The starting design was a 92-residue minibinder modelled against a FAS1-like dehydratase domain-containing protein. All structures and binding effects described here were inferred by computation, and none was observed experimentally.

Target sequence: MIGREYPPVELTIERERVEAFARAVGADPAQGVPPTFAAVYGLFATAPQLFQDAEAAVDVANLLHAEQEFEWSRHPEVGETVIAQGRIVSDQHRRGMRFLGFETTASGRGELFCRSKALFIIRGRQP

Starting binder sequence: SESLRARREDDSVVVTIRDKNGKEQKFRIPYSELGVKELALPADLNIDFEKIAKSPDSKAFPIKDKDGKVVANVAVYKDGDKYFGFAYEIPQ

Predicted structure:
Amino acid sequence: MIGREYPPVELTIERERVEAFARAVGADPAQGVPPTFAAVYGLFATAPQLFQDAEAAVDVANLLHAEQEFEWSRHPEVGETVIAQGRIVSDQHRRGMRFLGFETTASGRGELFCRSKALFIIRGRQP
Amino acid sequence: SESLRARREDDSVVVTIRDKNGKEQKFRIPYSELGVKELALPADLNIDFEKIAKSPDSKAFPIKDKDGKVVANVAVYKDGDKYFGFAYEIPQ
């Protein structure tokens, strides 16, 4: 499945959602968009497309989120429109497990400002 | 550029943080220090952060360096029998 791209998702960075996230994670809401809000506008915005893709056949019931990485050149501002896009960047099968790499890019005002990557490990239902 | 990487191990999460100046720090946080056995991915990616923020079972755990400076937060959220950790704050 390497190289499978999903349609871009458009979202706006909403003040109320940023403030709720900040409170949930113990960040100061007065300090702007918390860096790890990238999970919201990146992974959470795009992963449903991966999980609903019948050709990728991701067994979400047996999925482990093994690794998450973010790299930023800047953070978005409240009110900014973000275009997020997910892509499968690795897909390996070993010992009855599937190692699936899922990369999300996030752009605003025509500028890529965040790249993130998740590693999913999907186990077989049995032996 | 800034970066953060979190990797799950059998009994801990390992967090690596790189700031704007290229300084890199690595932290190993045992699940026992978070009061959990494991961390899971939320099944509903439409997460209600207000509910999490008000839950008595939700906690944010500061990660401090040897000088006591907070360098990251790990947020833990309980939903049923599962614990979710998804936020690793980079300090300003």

The binder's first strand lay alongside a target strand, with binder E2, L4, A6 and R8 forming backbone hydrogen bonds to target W72, F70, Q68 and A66, respectively. A binder loop carrying L41, L45 and I47 covered a largely hydrophobic surface around target F44 and F51. The binder's first helix rested on the target helix spanning A20 to V25, and its sixth strand reached target V25, P35 and T36. Each round modified the best design so far, termed the baseline.

Round 1 combined L4R and Q92Y. Binder L4 had paired with the backbone of target F70 and rested against W72, while the binder's terminal Q92 only grazed target Q31. The variant's predicted binding was judged far worse than the baseline's, and it was dropped. No reliable pose emerged. A charged arginine may have been poorly suited to the aromatic site, although the replacements were not tested separately.

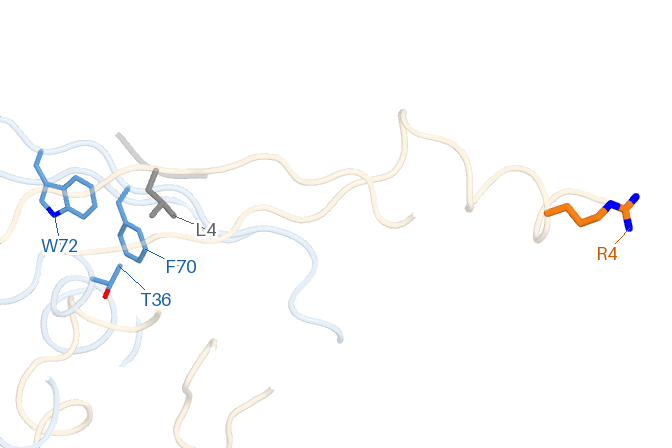
Binder L4R is overlaid on the baseline pose near target T36, F70 and W72, with the old side chain gray, the new one orange and target residues blue. Throughout, dashed lines are the polar contacts of just the one model drawn; only those that persist from model to model count as bonds in the text.

Round 2 paired R5K with F49V. Binder R5 had lain against target E67 and E69, forming a salt bridge with the former, and F49 in the binder helix had contacted target A20, F21, A24 and V40. With these replacements, engagement was predicted to be impaired, so the baseline stood. Lysine kept the salt bridge, but valine reached only target F21 and V40. Other losses included the salt bridge from binder E50 to target R23. The smaller valine probably underfilled its site, though lysine may also have contributed.

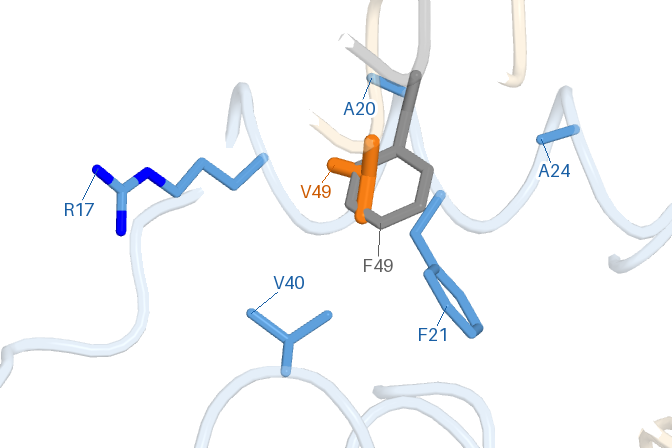
Binder F49V is shown with target R17, A20, F21, A24 and V40.

Round 3 introduced E50P and Y88Q. In the binder helix, E50 had touched target A20 and formed the salt bridge to R23; on the binder's sixth strand, Y88 had touched target T36. The replacements left modelled binding about as it was and were not retained. Proline kept only the A20 contact, while glutamine hydrogen-bonded to target T36 and contacted V25 and P34. Gains at one site may have offset the loss at the other.

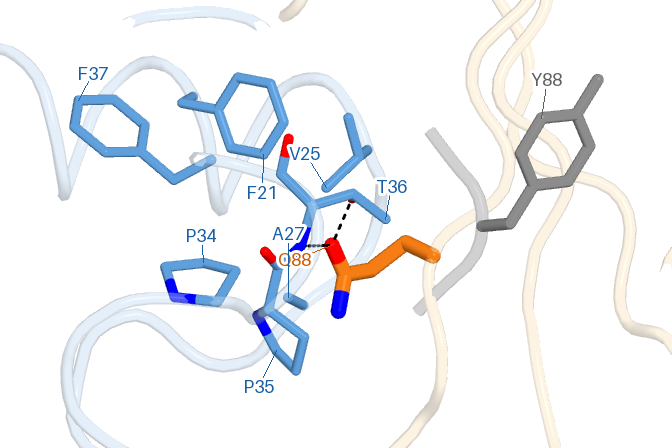
Binder Y88Q is shown with target V25, P34, T36 and their neighbours.

Round 4 placed R5T and R7A in the first strand. Binder R5 had engaged the acidic target residues E67 and E69, whereas binder R7 had only brushed target A66 and E67. The computed comparison gave a large advantage to the baseline, which was kept. The variant could not be placed with confidence. Removing positive charge beside the target glutamates was a plausible cause, but neither replacement was isolated.

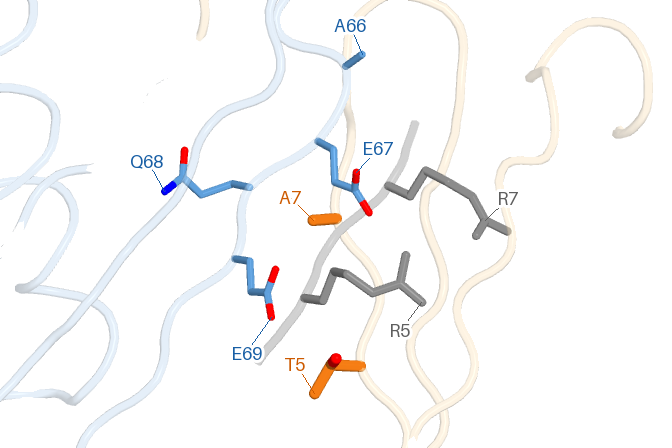
Binder R5T and R7A are overlaid on the baseline pose beside target A66, E67, Q68 and E69.

Round 5 tested L45M alone, at a binder loop position that had contacted target F44, P48 and F51. Predicted binding was judged roughly equivalent, and leucine stayed. Methionine touched the same residues, suggesting that this patch accepted another hydrophobic side chain of similar size. Elsewhere, binder L41 gained contact with target L63, while binder S1 and R18 lost their polar links to target E71.

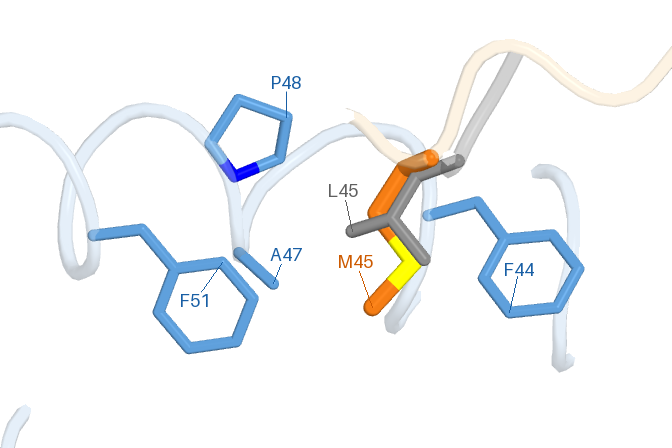
Binder L45M is shown with target F44, A47, P48 and F51.

Round 6 combined R8P and L41K. Binder R8 had paired with the backbone of target A66 and touched L64, and binder L41 had rested on target F51 and H65. Engagement was predicted to be severely impaired, and the variant was set aside. No dependable pose was obtained. Proline lacks the amide hydrogen used in strand pairing, and lysine would have brought charge to a largely nonpolar surface, so either could have been responsible.

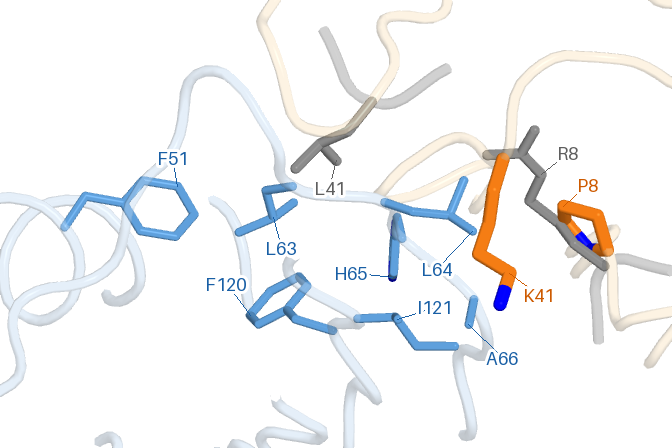
Binder R8P and L41K are overlaid on the baseline pose near target F51, L64, H65 and A66.

Round 7 introduced L4F and F86L. Binder L4 had sat against target W72 while pairing with F70, and F86 on the binder's sixth strand had contacted target V25. Together the replacements strengthened predicted binding, and both entered the baseline. Binder F4 preserved the pairing and spread across target T36, F70 and W72, while binder L86 still reached target V25. Fuller packing by the new ring was a likely explanation, although the gain belonged to the pair.

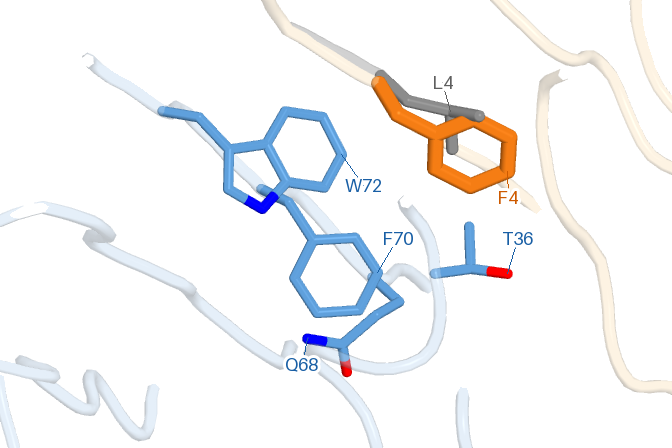
Binder L4F is shown with target T36, Q68, F70 and W72.

Round 8 paired R8V with A87F. Binder R8 had packed against target A66 and paired with its backbone, while the backbone of binder A87 had hydrogen-bonded to target T36. The predicted advantage went to the variant, which became the baseline. Both new residues made the same contacts as their predecessors, and small shifts elsewhere offered no clear explanation. Valine and phenylalanine both favor strand conformations and may have steadied these segments.

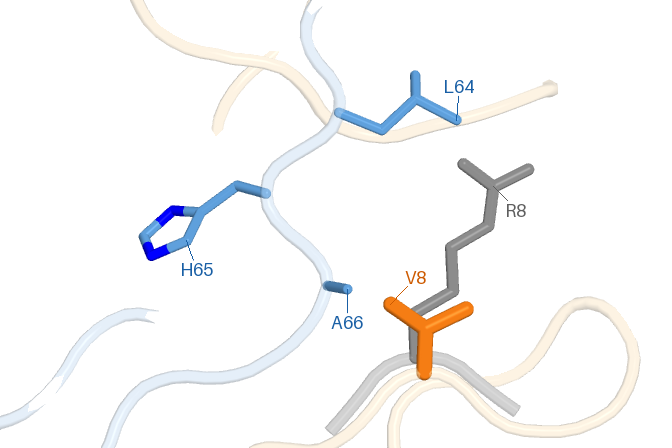
Binder R8V is shown with target L64, H65 and A66.

Round 9 tested L41G alone. In the baseline, this binder loop leucine had contacted target F51, L63, H65 and F120. Computed binding was judged worse, and leucine was retained. Glycine made only marginal contact with target H65. Binder A40 and P42 gained contacts with that histidine, but binder E38 lost its salt bridge to target R123. Removing the side chain probably cost hydrophobic packing and loosened the loop.

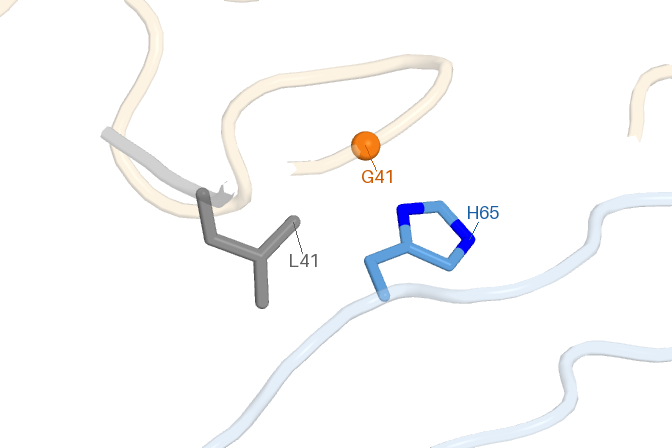
Binder L41G is shown beside target H65, with the baseline binder overlaid on the variant's pose.

Round 10 combined E2D and F87Y. Binder E2 had paired with target W72, hydrogen-bonded to H75 and packed against both; binder F87 had bonded to target T36 through its backbone. With these replacements, engagement was expected to suffer, and neither was kept. The hydrogen bonds survived, but aspartate no longer packed against target H75. Its shorter reach may have mattered, though an effect of the added tyrosine hydroxyl could not be excluded.

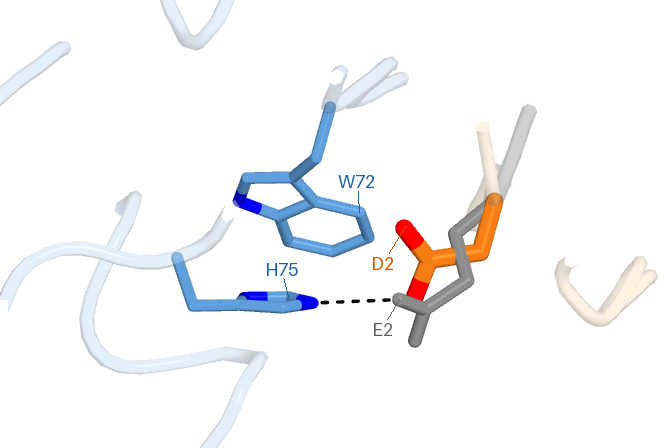
Binder E2D is shown with target W72 and H75.

Round 11 introduced E2A and L41H. Binder E2 had engaged target W72 and H75, and binder L41 had lain among target F51, L63, H65 and F120. The pair weakened predicted binding and was discarded. Alanine retained only the backbone pairing, while histidine touched target H65 and bonded to its backbone but missed the hydrophobic residues. Both losses resembled those of the preceding two rounds, and either could have contributed.

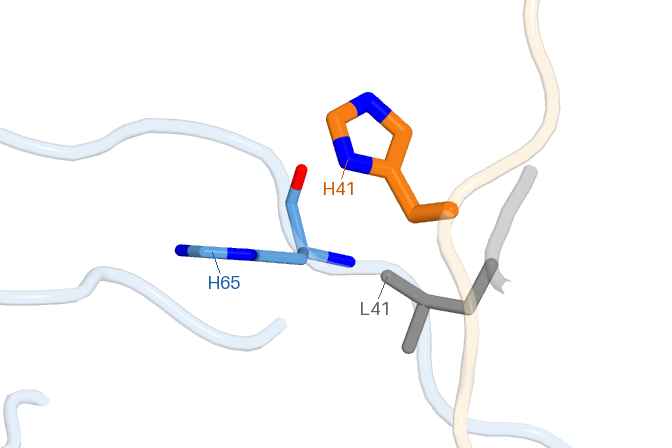
Binder L41H is shown beside target H65, with the baseline binder superimposed on the variant's pose.

Round 12 tested A60I on the binder's fourth strand, where alanine had made no consistent target contact. The binding prediction favored the variant, and the replacement was carried forward. Isoleucine reached target V25, and binder L41 gained a backbone hydrogen bond with target H65, although binder E38 lost its contacts with target L64 and R123. The larger, branched side chain probably filled spare room beside the target valine.

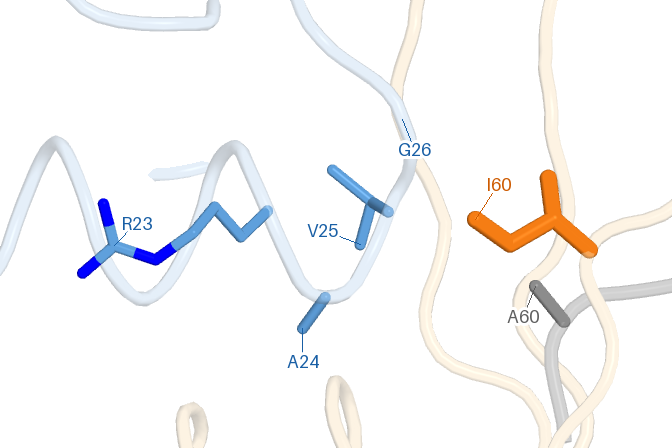
Binder A60I is shown with target R23, A24, V25 and G26.

Round 13 placed S3Y and A6N in the first strand. Binder S3 had touched target E71, and binder A6 had paired with target Q68. Modelled binding was judged about equal to the baseline's, so neither was adopted. Tyrosine contacted and hydrogen-bonded to target E69 instead, and asparagine maintained the pairing. The preserved backbone interaction may explain why the changes were tolerated.

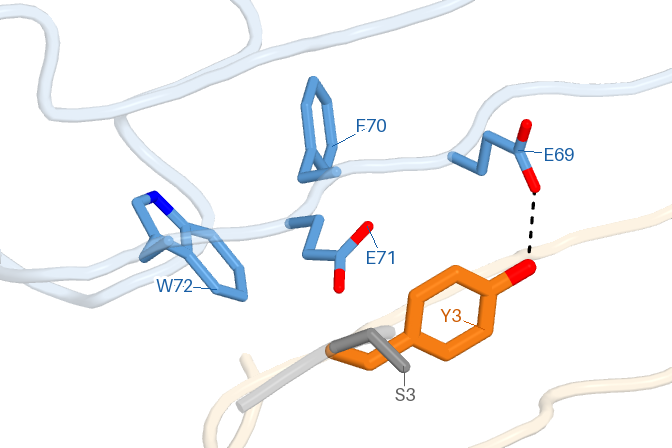
Binder S3Y is shown with target E69, F70, E71 and W72.

Round 14 combined L86M and Y88H on the sixth strand. Binder L86 had contacted target F21 and V25, and binder Y88 had covered target V25, G26, A27, P34 and P35. Engagement was predicted to be essentially preserved, and the baseline was unchanged. Methionine reproduced the leucine contacts, and histidine still reached target V25, A27 and P34, apparently covering enough of the patch.

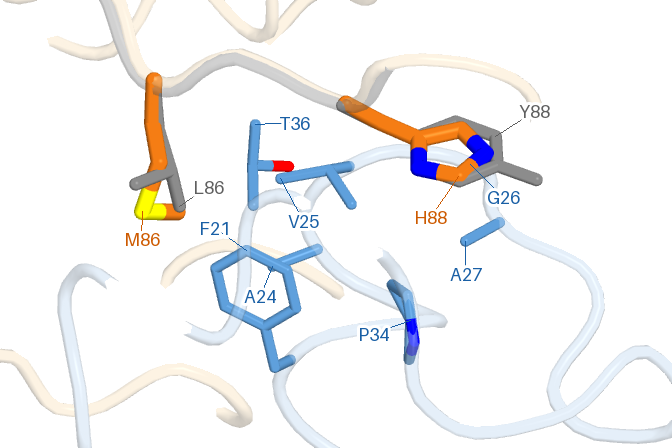
Binder Y88H and L86M are shown with target F21, V25, A27, P34 and nearby residues.

Round 15 tested P91Y in the binder's terminal loop, where proline had rested against target P35. The replacement weakened computed binding and was rejected. Tyrosine found no lasting contact, and the backbone bond between binder L41 and target H65 also disappeared. The compact, rigid proline probably held the tail against the target in a way that tyrosine could not.

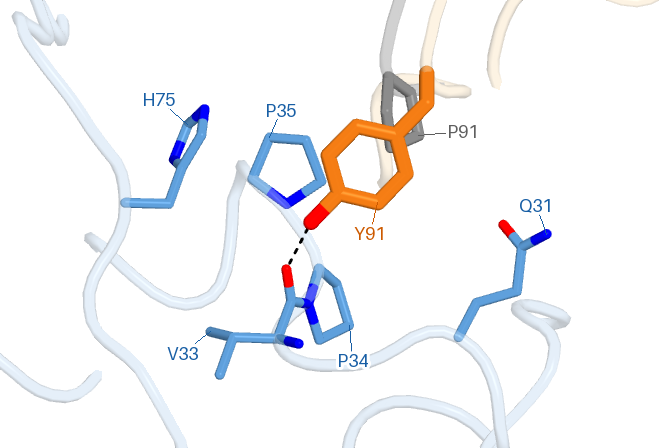
Binder P91Y is shown with target Q31, V33, P34, P35 and H75.

Round 16 paired L45F with E50D. Binder L45 had contacted target F44, A47, P48 and F51, while binder E50 had touched target A20 and formed a salt bridge with R23. Predicted binding was effectively a tie, and the baseline remained. Phenylalanine gave up target P48 but reached L43 and F120; aspartate kept the salt bridge without touching target A20. Each site retained its chemical character, which probably accounted for the similar result.

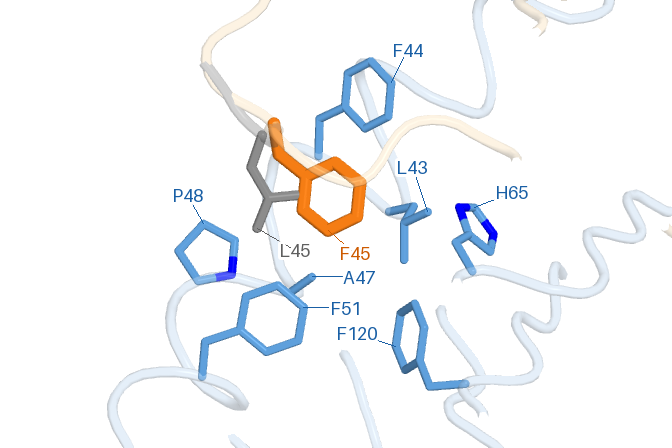
Binder L45F is shown with target L43, F44, A47, P48, F51, H65 and F120.

The best design overall was the round 12 variant, carrying L4F, R8V, A60I, F86L and A87F. Its predicted binding was far better than that of the starting design, and its interface was modelled with confidence.

Final binder sequence: SESFRARVEDDSVVVTIRDKNGKEQKFRIPYSELGVKELALPADLNIDFEKIAKSPDSKIFPIKDKDGKVVANVAVYKDGDKYFGLFYEIPQ

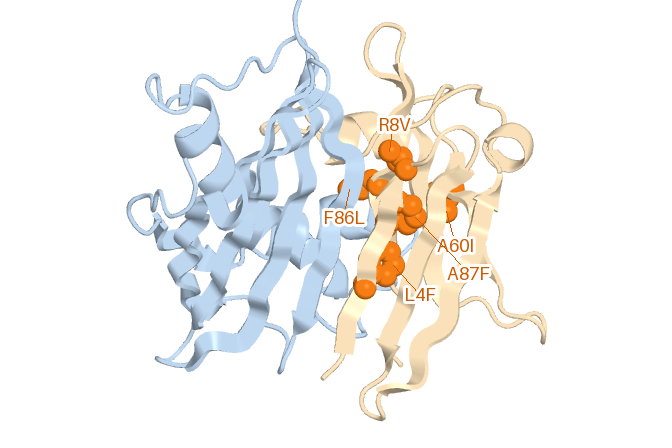
The final complex is shown with the target pale blue, the binder pale orange and the side chains that differ from the start as orange spheres.

Taken together, the predictions favored a binder strand whose positions 2, 4, 6 and 8 paired with the target backbone from W72 to A66. Along that binder strand, the preferred designs had glutamate at 2 to reach target H75, phenylalanine at 4 against target F70 and W72, arginine at 5 beside target E67 and E69, and valine at 8. These preferences all came from paired replacements and so remained tentative individually.

Beyond the strand, the predictions favored hydrophobic coverage: binder leucine 41 near target H65, a sizeable nonpolar residue at binder position 45 over target F44 and F51, and binder phenylalanine 49 against target F21 and A24. Target V25 was best covered with isoleucine at binder position 60, alongside leucine or methionine at 86, and target P35 suited proline at binder position 91. Binder positions 3, 6, 50 and 88 tolerated the alternatives tried. The predictions argued against glycine at binder position 41 and tyrosine at 91. With less certainty about individual causes, they also disfavored charge at 4, polar residues at 41, proline at 8, smaller side chains at 2 or 49, and the joint removal of the arginines at 5 and 7.